Side-chain substitutions in a minibinder against YdfH

The target is the putative HTH-type transcriptional regulator YdfH from Gammaproteobacteria.

Target sequence: MSQKPVFKTRTQLVEEAIRTQILKGELKTGQPLRQDALAKEFNVSRIPVREALVQLEAQGLVSFEPHKGATVTELSPEKINELFELRAVVECHILERAIQNMTDADLERAREVRERFESVVNSGDEVEEWSNYNYEFHKALYAPANMPETMDVIYNLNTKCDRYIRMQLLFTTGIKKAEEEHLSLFEMCQNRDIDGAKYLLKKHILEAGTAIRNLLLERQNISQ

Starting binder sequence: QSFKRALRYVKAAFKYVKKQVFSDFNEKKWYFILLARKFKEFYEEFKDDEENREEVEKFKKEIKRFFKKNGLGDVFDEFMN

Computed backbone of the complex, before any changes:
């Protein structure tokens, strides 16, 4: 009572809970997200629920129209090319500035993040967190750019791509490919090879998108 | 690549599929095909590994049982031929 509580708003708590359920596959595609039912479930009013659903819509996890309601979005092969092409443009842009500013301390921190991801993957632990560790490596490489507005865009793109990246890491050669390409990318940053790093990063992102799109097109063929 | 690492990758995919809530049968079948493909790659690499044979065959039985319980035993059998 004498200390200020440090906690998230009701909207933040609802948003994070629903986001986690969607990302883990615990809510099915197209599932209605009824505001009254969610308000009862979380023991809150409808206001923070609606605010959370609007935030989830902005993240591409929920599809919502006024007067029609909210549903969990499905994975779409049609959106992958645009999302991953935009990622390649923005992330190569920030990477160039990051390499220009990068210190040996920045490189050591990025190395530690890469090695942490490798360790978690090799142990088989924290499978639900593999996409987050993957993002954290990219974030560590971009941080020396000091471009917070660009990082906000990258974070939002990563959120939209997270379910696709989970599929790529688990059901393609994606986890092995990611480990190999992350090491090569780190080495190019270490050597200050801006053009090589940008080329590899672009290839890394676009090939991941292609692999994911192919998985989703296979889904469309199941109905034959 | 080492047996333990390959086993962990397939078990990761298995755990992920077990947690999914499927919107329809076609989506369910799609995830099971992805898992079957992943397991087949593992099995073909390690089926003749005498040191780990007991663990490989135990895991094969576990996954096969999972497919059968979900009405997709025929999918598993087709991939393993």
């Amino acid at each position: 009572m004498s200390q200020k509580p440090v906690f998230k708003t009701r909207t933040q708590l609802v948003e994070e809970a629903i986001r986690t359920q969607i990302l883990k596959g615990e809510l099915k595609t197209g599932q209605p997200l009824r505001q009254d039912a969610l308000a009862k479930e979380f023991n809150v009013s409808r206001i923070p629920v609606r605010e959370a659903l609007v935030q989830l819509e902005a993240q591409g996890l929920v599809s919502f129209e006024p007067h029609k309601g909210a549903t969990v979005t499905e994975l779409s092969p049609e959106k992958i090319n645009e999302l991953f092409e935009l990622r390649a443009v923005v992330e190569c842009h920030i990477l160039e500035r990051a390499i220009q500013n990068m210190t040996d301390a920045d490189l050591e921190r990025a190395r530690e993040v890469r090695e942490r991801f490798e360790s978690v993957v090799n142990s088989g632990d924290e499978v639900e967190e593999w996409s987050n560790y993957n993002y954290e490596f990219h974030k560590a490489l971009y941080a020396p750019a000091n471009m917070p507005e660009t990082m906000d865009v990258i974070y939002n793109l990563n959120t939209k791509c997270d379910r696709y990246i989970r599929m790529q890491l688990l059901f393609t050669t994606g986890i092995k490919k990611a480990e190999e390409e992350h090491l090569s990318l780190f080495e190019m940053c270490q050597n200050r090879d801006i053009d090589g790093a940008k080329y590899l990063l672009k290839k890394h992102i676009l090939e991941a998108g292609t692999a994911i799109r192919n998985l989703l097109l296979e889904r469309q063929n199941i109905s034959q | 690549q080492s047996f333990k690492r390959a086993l962990r990758y397939v078990k990761a995919a298995f755990k992920y599929v077990k947690k999914q809530v499927f919107s329809d049968f076609n989506e369910k079948k799609w995830y099971f095909i992805l898992l079957a493909r992943k397991f087949k790659e593992f099995y073909e690499e390690f089926k003749d590994d005498e040191e780990n044979r007991e663990e490989v065959e135990k895991f094969k039985k576990e996954i096969k049982r999972f497919f059968k319980k979900n009405g997709l035993g025929d999918v598993f059998d087709e991939f393993m031929n």

All structures here are predicted, and the binding outcomes are computed from them rather than measured.

1. The first mutant changes binder Ala13 to Tyr and Val21 to Trp. Its predicted interface is likely worse than that of the template, the best design so far and here the starting sequence. In helix 1, position 13 shifts from target Phe171 to Leu170. In the following loop, Val21 makes a backbone hydrogen bond with target Gly25 and rests against Glu26 and Lys28, whereas Trp21 only grazes Lys28. Either ring may be too bulky, and neither is kept.

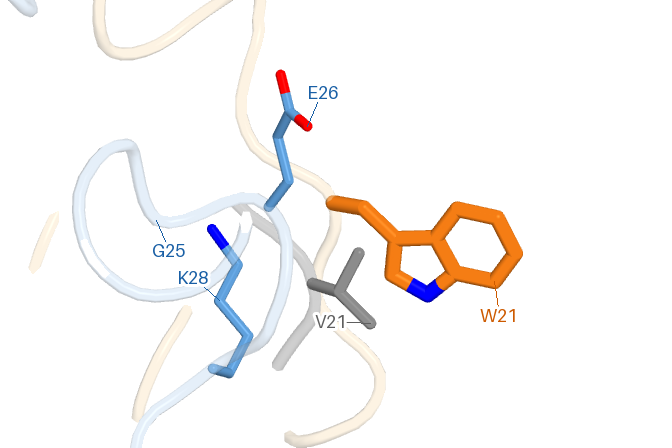
Binder Val21 (gray) to Trp (orange), with target Gly25, Glu26 and Lys28 in blue. Here and below, any dashes link polar atoms that lie close in one sampled model; some don't hold up in repeat predictions, and the text doesn't count them.

2. With Ser23 to Ala, the binder is predicted to bind about as before. This loop serine lightly touches target Lys28 and Thr29. Alanine settles against Thr29, while binder Asn26 loses contact with target Ile222. The hydroxyl seems dispensable in this setting, but removing it brings no clear benefit, so Ser23 stays.

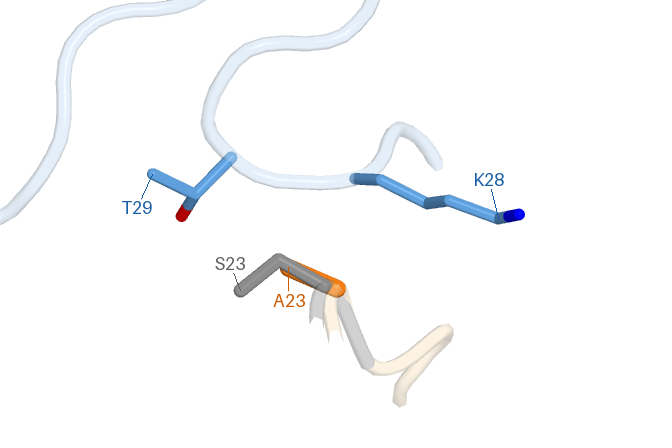
Binder Ser23 to Ala, beside target Lys28 and Thr29.

3. The model suggests that Gln1 to Glu leaves affinity about where it was. Neither residue has a lasting contact with the target, so the new charge at the binder's N-terminus apparently finds no partner. Binder Arg8 slips off target Gly124 at no evident cost. The template is unchanged.

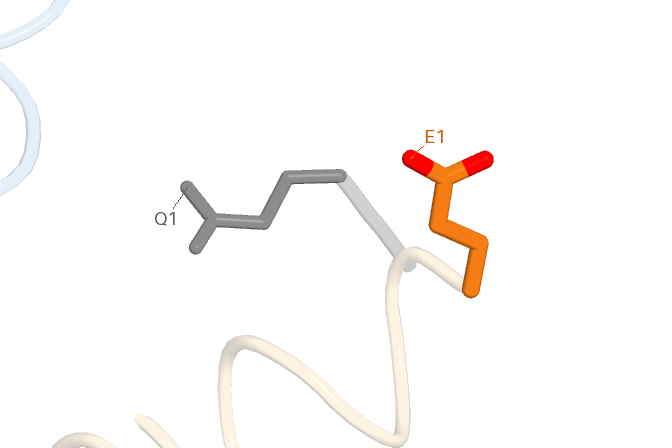
Binder Gln1 to Glu, with the old binder overlaid on the new pose and no target residue near enough to draw.

4. For Phe22 to Gln with Ile33 to Lys, the computed interface is likely far worse than the template's. Binder position 22 loses its light touch on target Lys28, and the neighboring Gln20 and Val21 lose their hydrogen bonds to the backbone of target Lys24 and Gly25. In helix 2, Lys33 still meets target Ile222, but brings a charge toward a nonpolar partner. Either effect could outweigh a new salt bridge from binder Glu27 to target Arg219. Both substitutions are dropped.

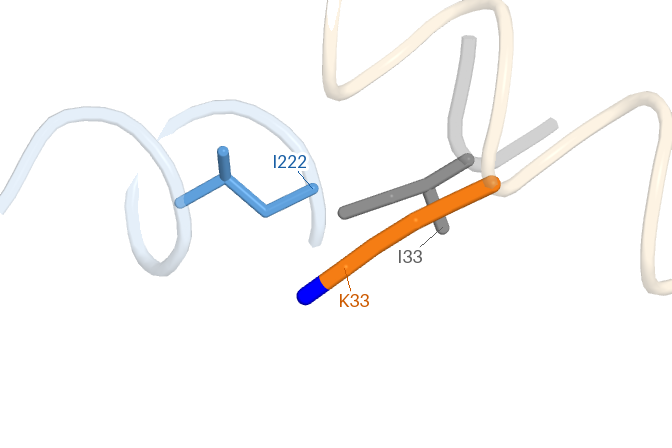
Binder Ile33 to Lys, beside target Ile222.

5. Carrying Arg8 to Asn and Phe22 to Met, the binder is expected to bind far less readily. Asn8 preserves arginine's hydrogen bonds to the backbone of target Asn122 and Ser123. Met22, however, has no stable target contact, and the binder loop again loses its bonds to target Lys24 and Gly25. Phe22 may help shape that loop, although paired substitutions cannot establish this. The template stands.

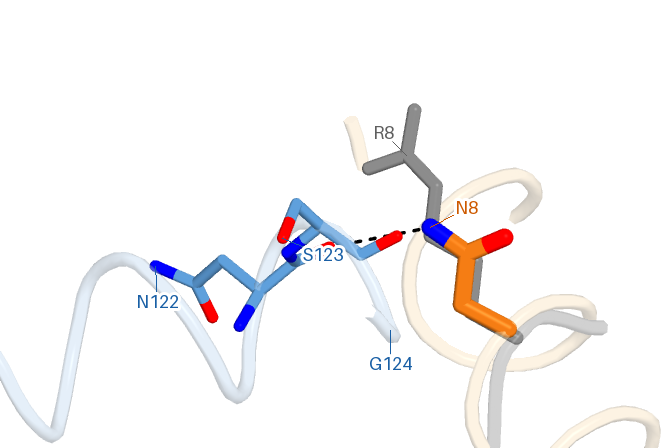
Binder Arg8 to Asn, with target Asn122, Ser123 and Gly124.

6. The model suggests that Tyr9 to Gln with Lys19 to Arg raises affinity. Both sit in binder helix 1. Tyr9 lies against target Val121, Trp130 and Ile175, of which glutamine retains only Ile175. Lys19 just brushes target Gly25, while arginine rests against target Lys24. Arginine's longer reach may help, or the smaller residue at position 9 may let the helix sit more comfortably, but their contributions cannot be separated. This mutant becomes the template.

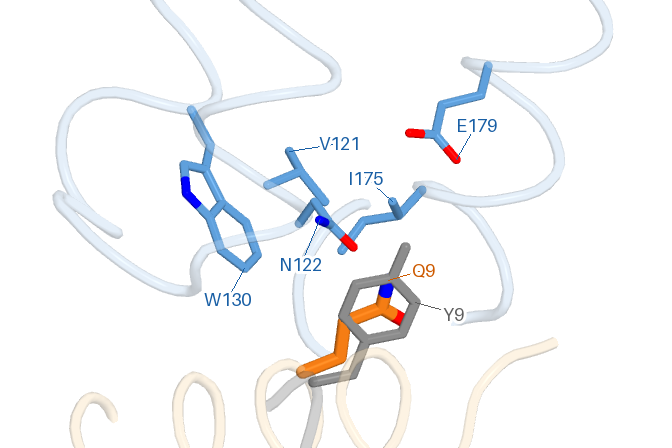
Binder Tyr9 to Gln, with target Val121, Asn122, Trp130, Ile175 and Glu179.

7. For Tyr31 to Arg with Arg37 to Tyr, both in binder helix 2, the predicted interface is likely much poorer than the template's. Arg31 still touches target Met167, though a charged group probably suits methionine less than an aromatic ring does. Tyr37 cannot replace arginine's salt bridge with target Glu218. Binder Glu27 gains a bridge to target Arg219, apparently without making up the difference. Neither substitution is kept.

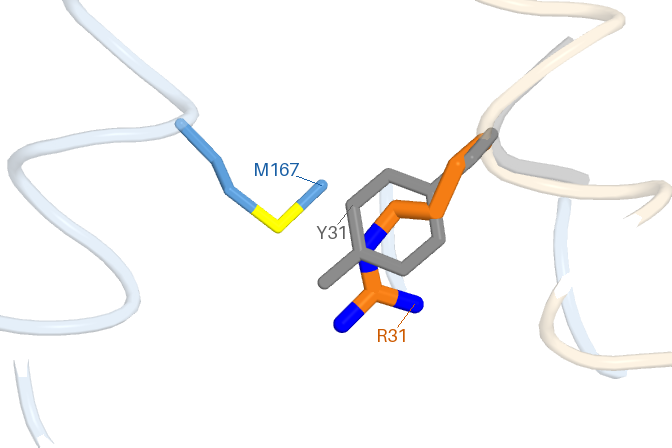
Binder Tyr31 to Arg, beside target Met167.

8. With Lys4 to Met, the binder is predicted to bind about as readily as before. Although position 4 belongs to helix 1, neither side chain engages the target consistently, and the other contacts hold. The charge here seems to matter little to the interface. The template retains Lys4.

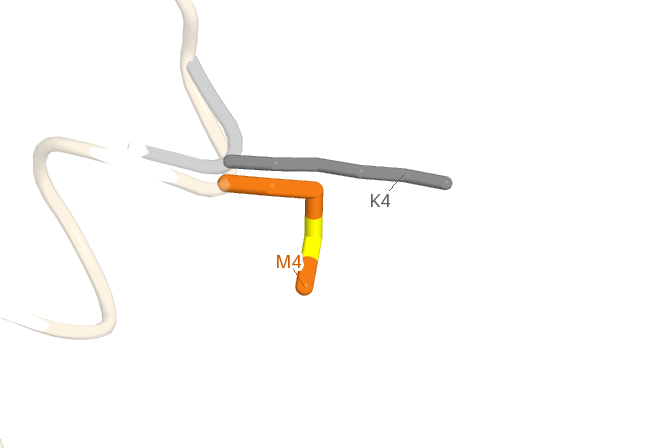
Binder Lys4 to Met, with no target residue close enough to show.

9. The model suggests that Arg19 to Glu lowers affinity. Glutamate gives up the contact with target Lys24, the adjacent binder loop loses its hydrogen bonds to target Lys24 and Gly25, and binder Tyr16 leaves target Met167. This single substitution indicates that position 19 matters in its own right. A shorter, negative side chain plausibly fits poorly near target Glu26 and Glu128. Arg19 stays.

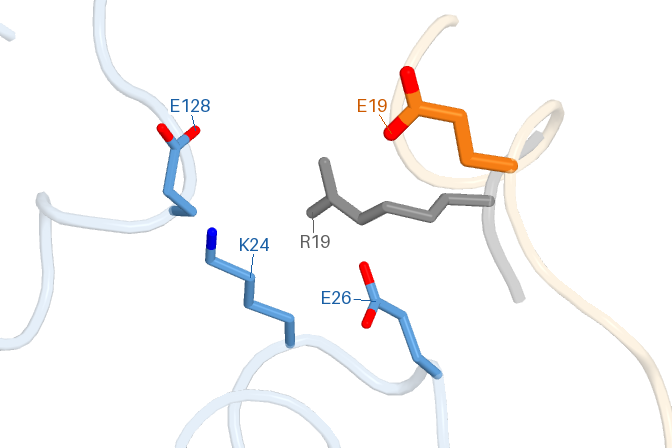
Binder Arg19 to Glu, with target Lys24, Glu26 and Glu128.

10. For Arg5 to Gln with Ala13 to Tyr, the computed interface is likely far worse than the template's. In binder helix 1, neutral Gln5 forfeits the salt bridge with target Glu179 and only skims Asn122. Tyr13 trades target Phe171 for Trp130 and Leu170, while binder Ala12 loses its hold on that tryptophan. Both mutants containing Tyr13 fare poorly, which hints at crowding, though each carries another substitution. The pair is discarded.

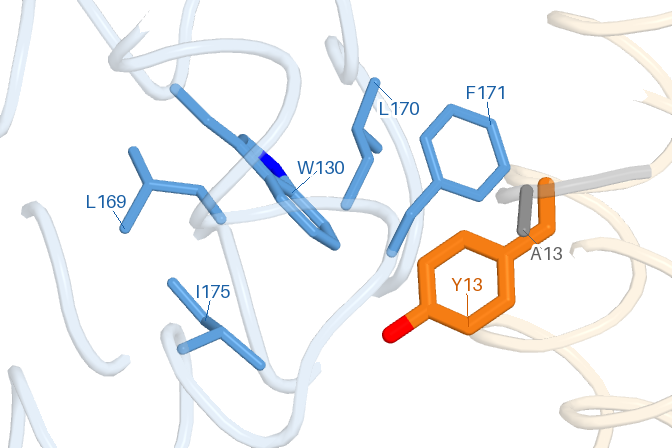
Binder Ala13 to Tyr, with target Trp130, Leu169, Leu170, Phe171 and Ile175.

11. Given Arg5 to Lys and Arg37 to Ile, the binder is expected to bind less readily. Lys5 keeps the positive charge and the bridge to target Glu179, and also leans on target Asn122. Ile37 loses the bridge to target Glu218 and finds no replacement. That loss, shared with mutant 7, is the likelier cause, although it is not isolated. Both arginines remain in the template.

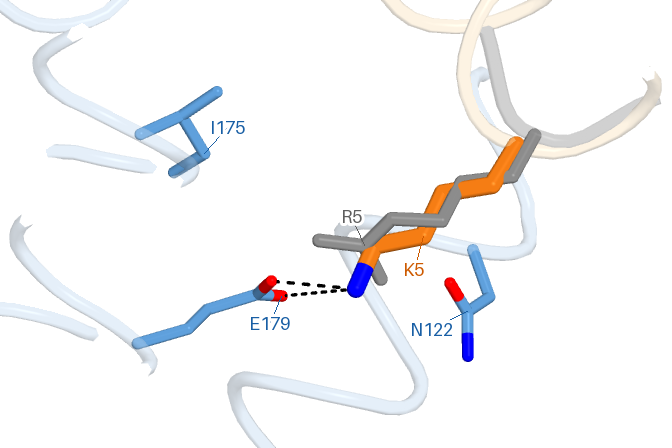
Binder Arg5 to Lys, with target Asn122, Ile175 and Glu179.

12. The model suggests that Val17 to Glu with Phe25 to Trp leaves affinity lower than before. Val17, in binder helix 1, sits against target Phe171, and glutamate loses that contact, as might be expected of a carboxylate beside a hydrophobic ring. Binder Tyr31 and Leu35 now meet the ring instead. Position 25 in helix 2 has no persistent target contact with either side chain, so any effect there is probably indirect. The template is unchanged.

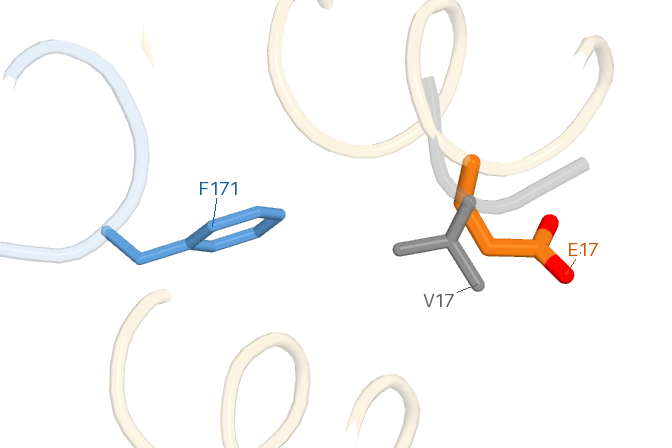
Binder Val17 to Glu, beside target Phe171.

13. For Val21 to Ala, the predicted interface is likely better than the template's. Alanine keeps the backbone hydrogen bond with target Gly25 and the contacts with Glu26 and Lys28, and now reaches target Leu27 too. Removing valine's branches may let the two loops fit more closely. Along helix 1, binder Gln9 gains contact with target Trp130, while binder Ala12 touches target Asp125 and binder Lys15 forms a salt bridge with it. Ala21 joins Gln9 and Arg19 in the template.

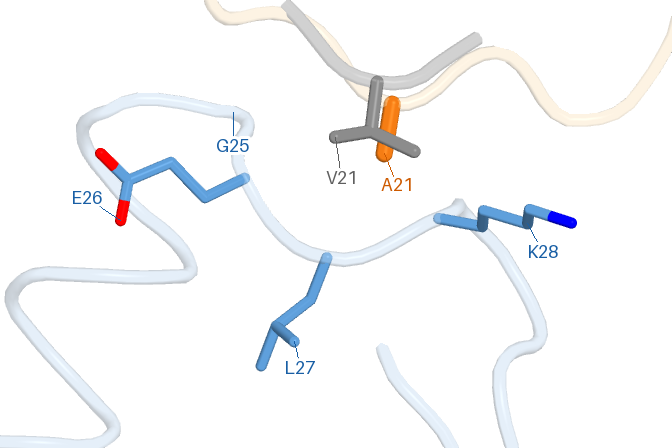
Binder Val21 to Ala, with target Gly25, Glu26, Leu27 and Lys28.

14. With Glu27 to Ser in helix 2, the binder is predicted to bind less readily. The glutamate only grazes target Thr29 and the serine only grazes target Arg219, so local contacts do not explain the result. Farther away, binder Gln9 parts from target Trp130, and binder Ala12 and Lys15 from target Asp125, which may reflect a shift in the pose. Glu27 stays.

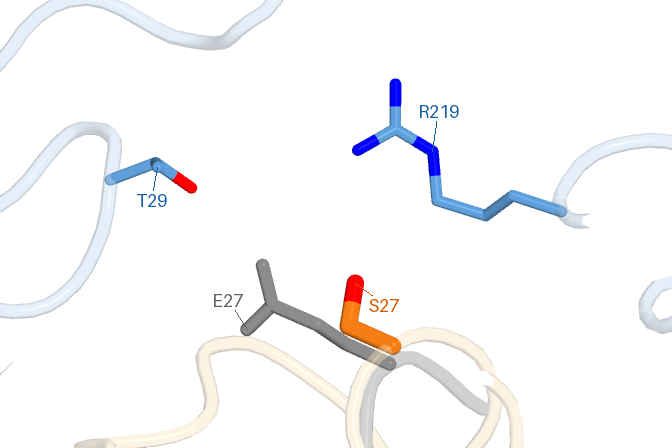
Binder Glu27 to Ser, with target Thr29 and Arg219.

15. The model suggests that Gln9 to Ala with Phe22 to Asp leaves affinity far lower. Alanine seems too short to keep glutamine's contacts with target Trp130 and Ile175, and binder Ala12 also leaves Trp130. Asp22 forms a salt bridge with target Lys28, but removes the ring that may support the binder loop. A new charge pair thus does not guarantee a better prediction. Neither substitution is carried forward.

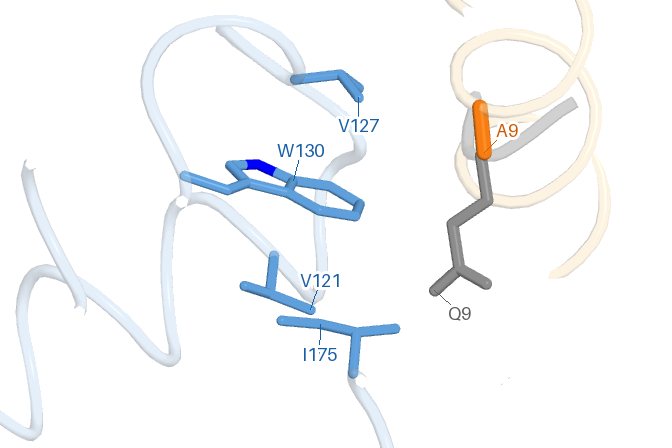
Binder Gln9 to Ala, with target Val121, Val127, Trp130 and Ile175.

16. For Lys15 to His with Ala21 to Tyr, the computed interface is likely worse than the template's. Histidine, shorter and mostly neutral, loses lysine's salt bridges with target Asp125 and Glu126. Tyr21 loses the backbone bond to target Gly25 and retains only a glancing contact with Lys28. This echoes Trp21 in mutant 1 and suggests that large rings hold the loops apart. The template stands.

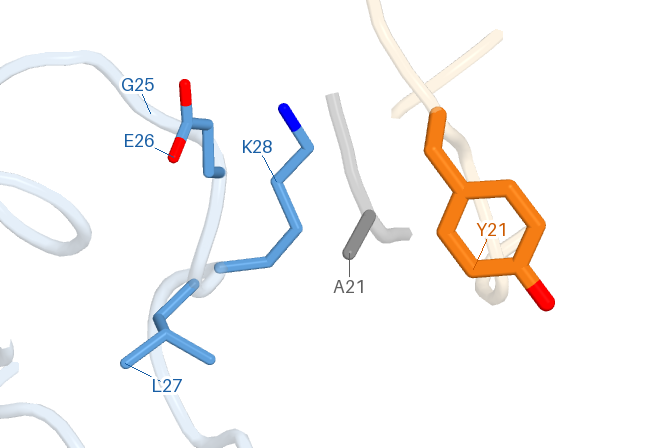
Binder Ala21 to Tyr, with target Gly25, Glu26, Leu27 and Lys28.

17. Carrying Ala21 to Gly and Phe22 to Tyr, the binder is expected to bind less readily. Glycine preserves the backbone bond with target Gly25 but, lacking a methyl group, no longer nestles against Glu26, Leu27 and Lys28. Tyr22 brushes target Lys28 much as phenylalanine does, and binder Lys15 loses its bridge to target Asp125. Glycine may be too small or too flexible, though the tyrosine could also contribute. Both are dropped.

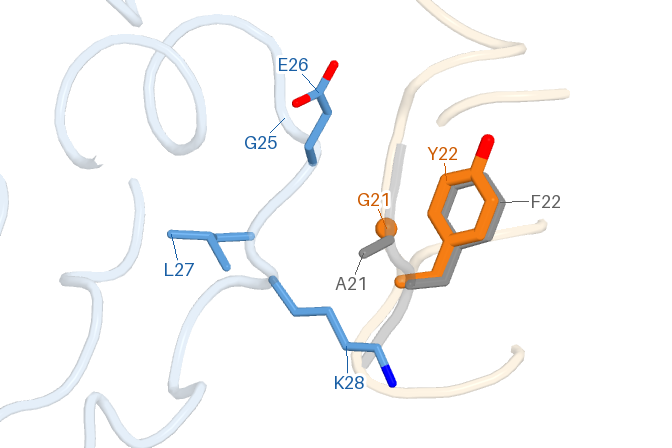
Binder Ala21 to Gly and Phe22 to Tyr, with target Gly25, Glu26, Leu27 and Lys28.

The best design overall is mutant 13, which combines Tyr9 to Gln, Lys19 to Arg and Val21 to Ala. Its interface is modelled with confidence and is predicted to be far better than that of the starting binder.

Final binder sequence: QSFKRALRQVKAAFKYVKRQAFSDFNEKKWYFILLARKFKEFYEEFKDDEENREEVEKFKKEIKRFFKKNGLGDVFDEFMN

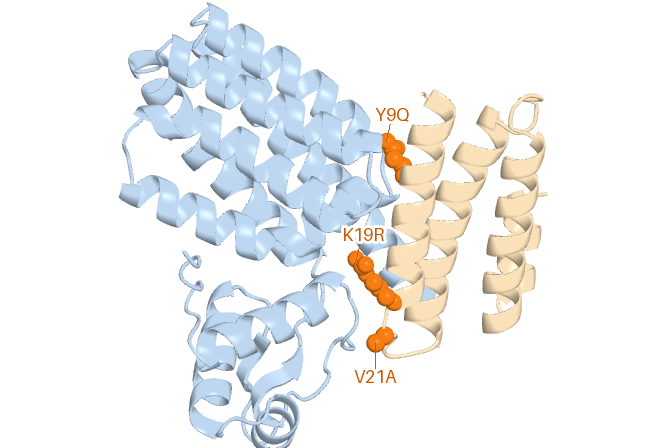
The final complex, with the target in pale blue, the binder in pale orange and the side chains that differ from the start as orange spheres.

Against YdfH, the predictions favor a nonpolar center. Binder Ala13, Tyr16, Val17 and Leu34 gather around target Phe171, while binder Tyr16, Trp30 and Tyr31 cover target Met167. Binder Trp30 also lies along target Leu215, Leu216 and Arg219, and joins binder Ile33 against target Ile222. The roles of Tyr16, Trp30 and Leu34 are inferred from contacts alone, since none is substituted.

Around this center, the predictions favor long, positive side chains facing acidic ones. In the final design, binder Arg5 pairs with target Glu179, Lys15 with target Asp125 and Glu126, Arg19 with target Glu126 and Glu128, and Arg37 with target Glu218. Binder position 9 appears to need enough length to reach target Trp130 and Ile175, which glutamine supplies. In the binder loop, Gln20 and Ala21 hydrogen-bond to the backbone of target Lys24 and Gly25, and alanine fares best of the residues tried at position 21.

The predictions argue directly against glutamate at binder position 19 and serine in place of Glu27. With less certainty, because the evidence comes from paired substitutions, they also disfavor large rings at positions 13 and 21, glycine at 21, charges at 17, 31 and 33, replacing Phe22, and removing the positive charge at 5, 15 or 37.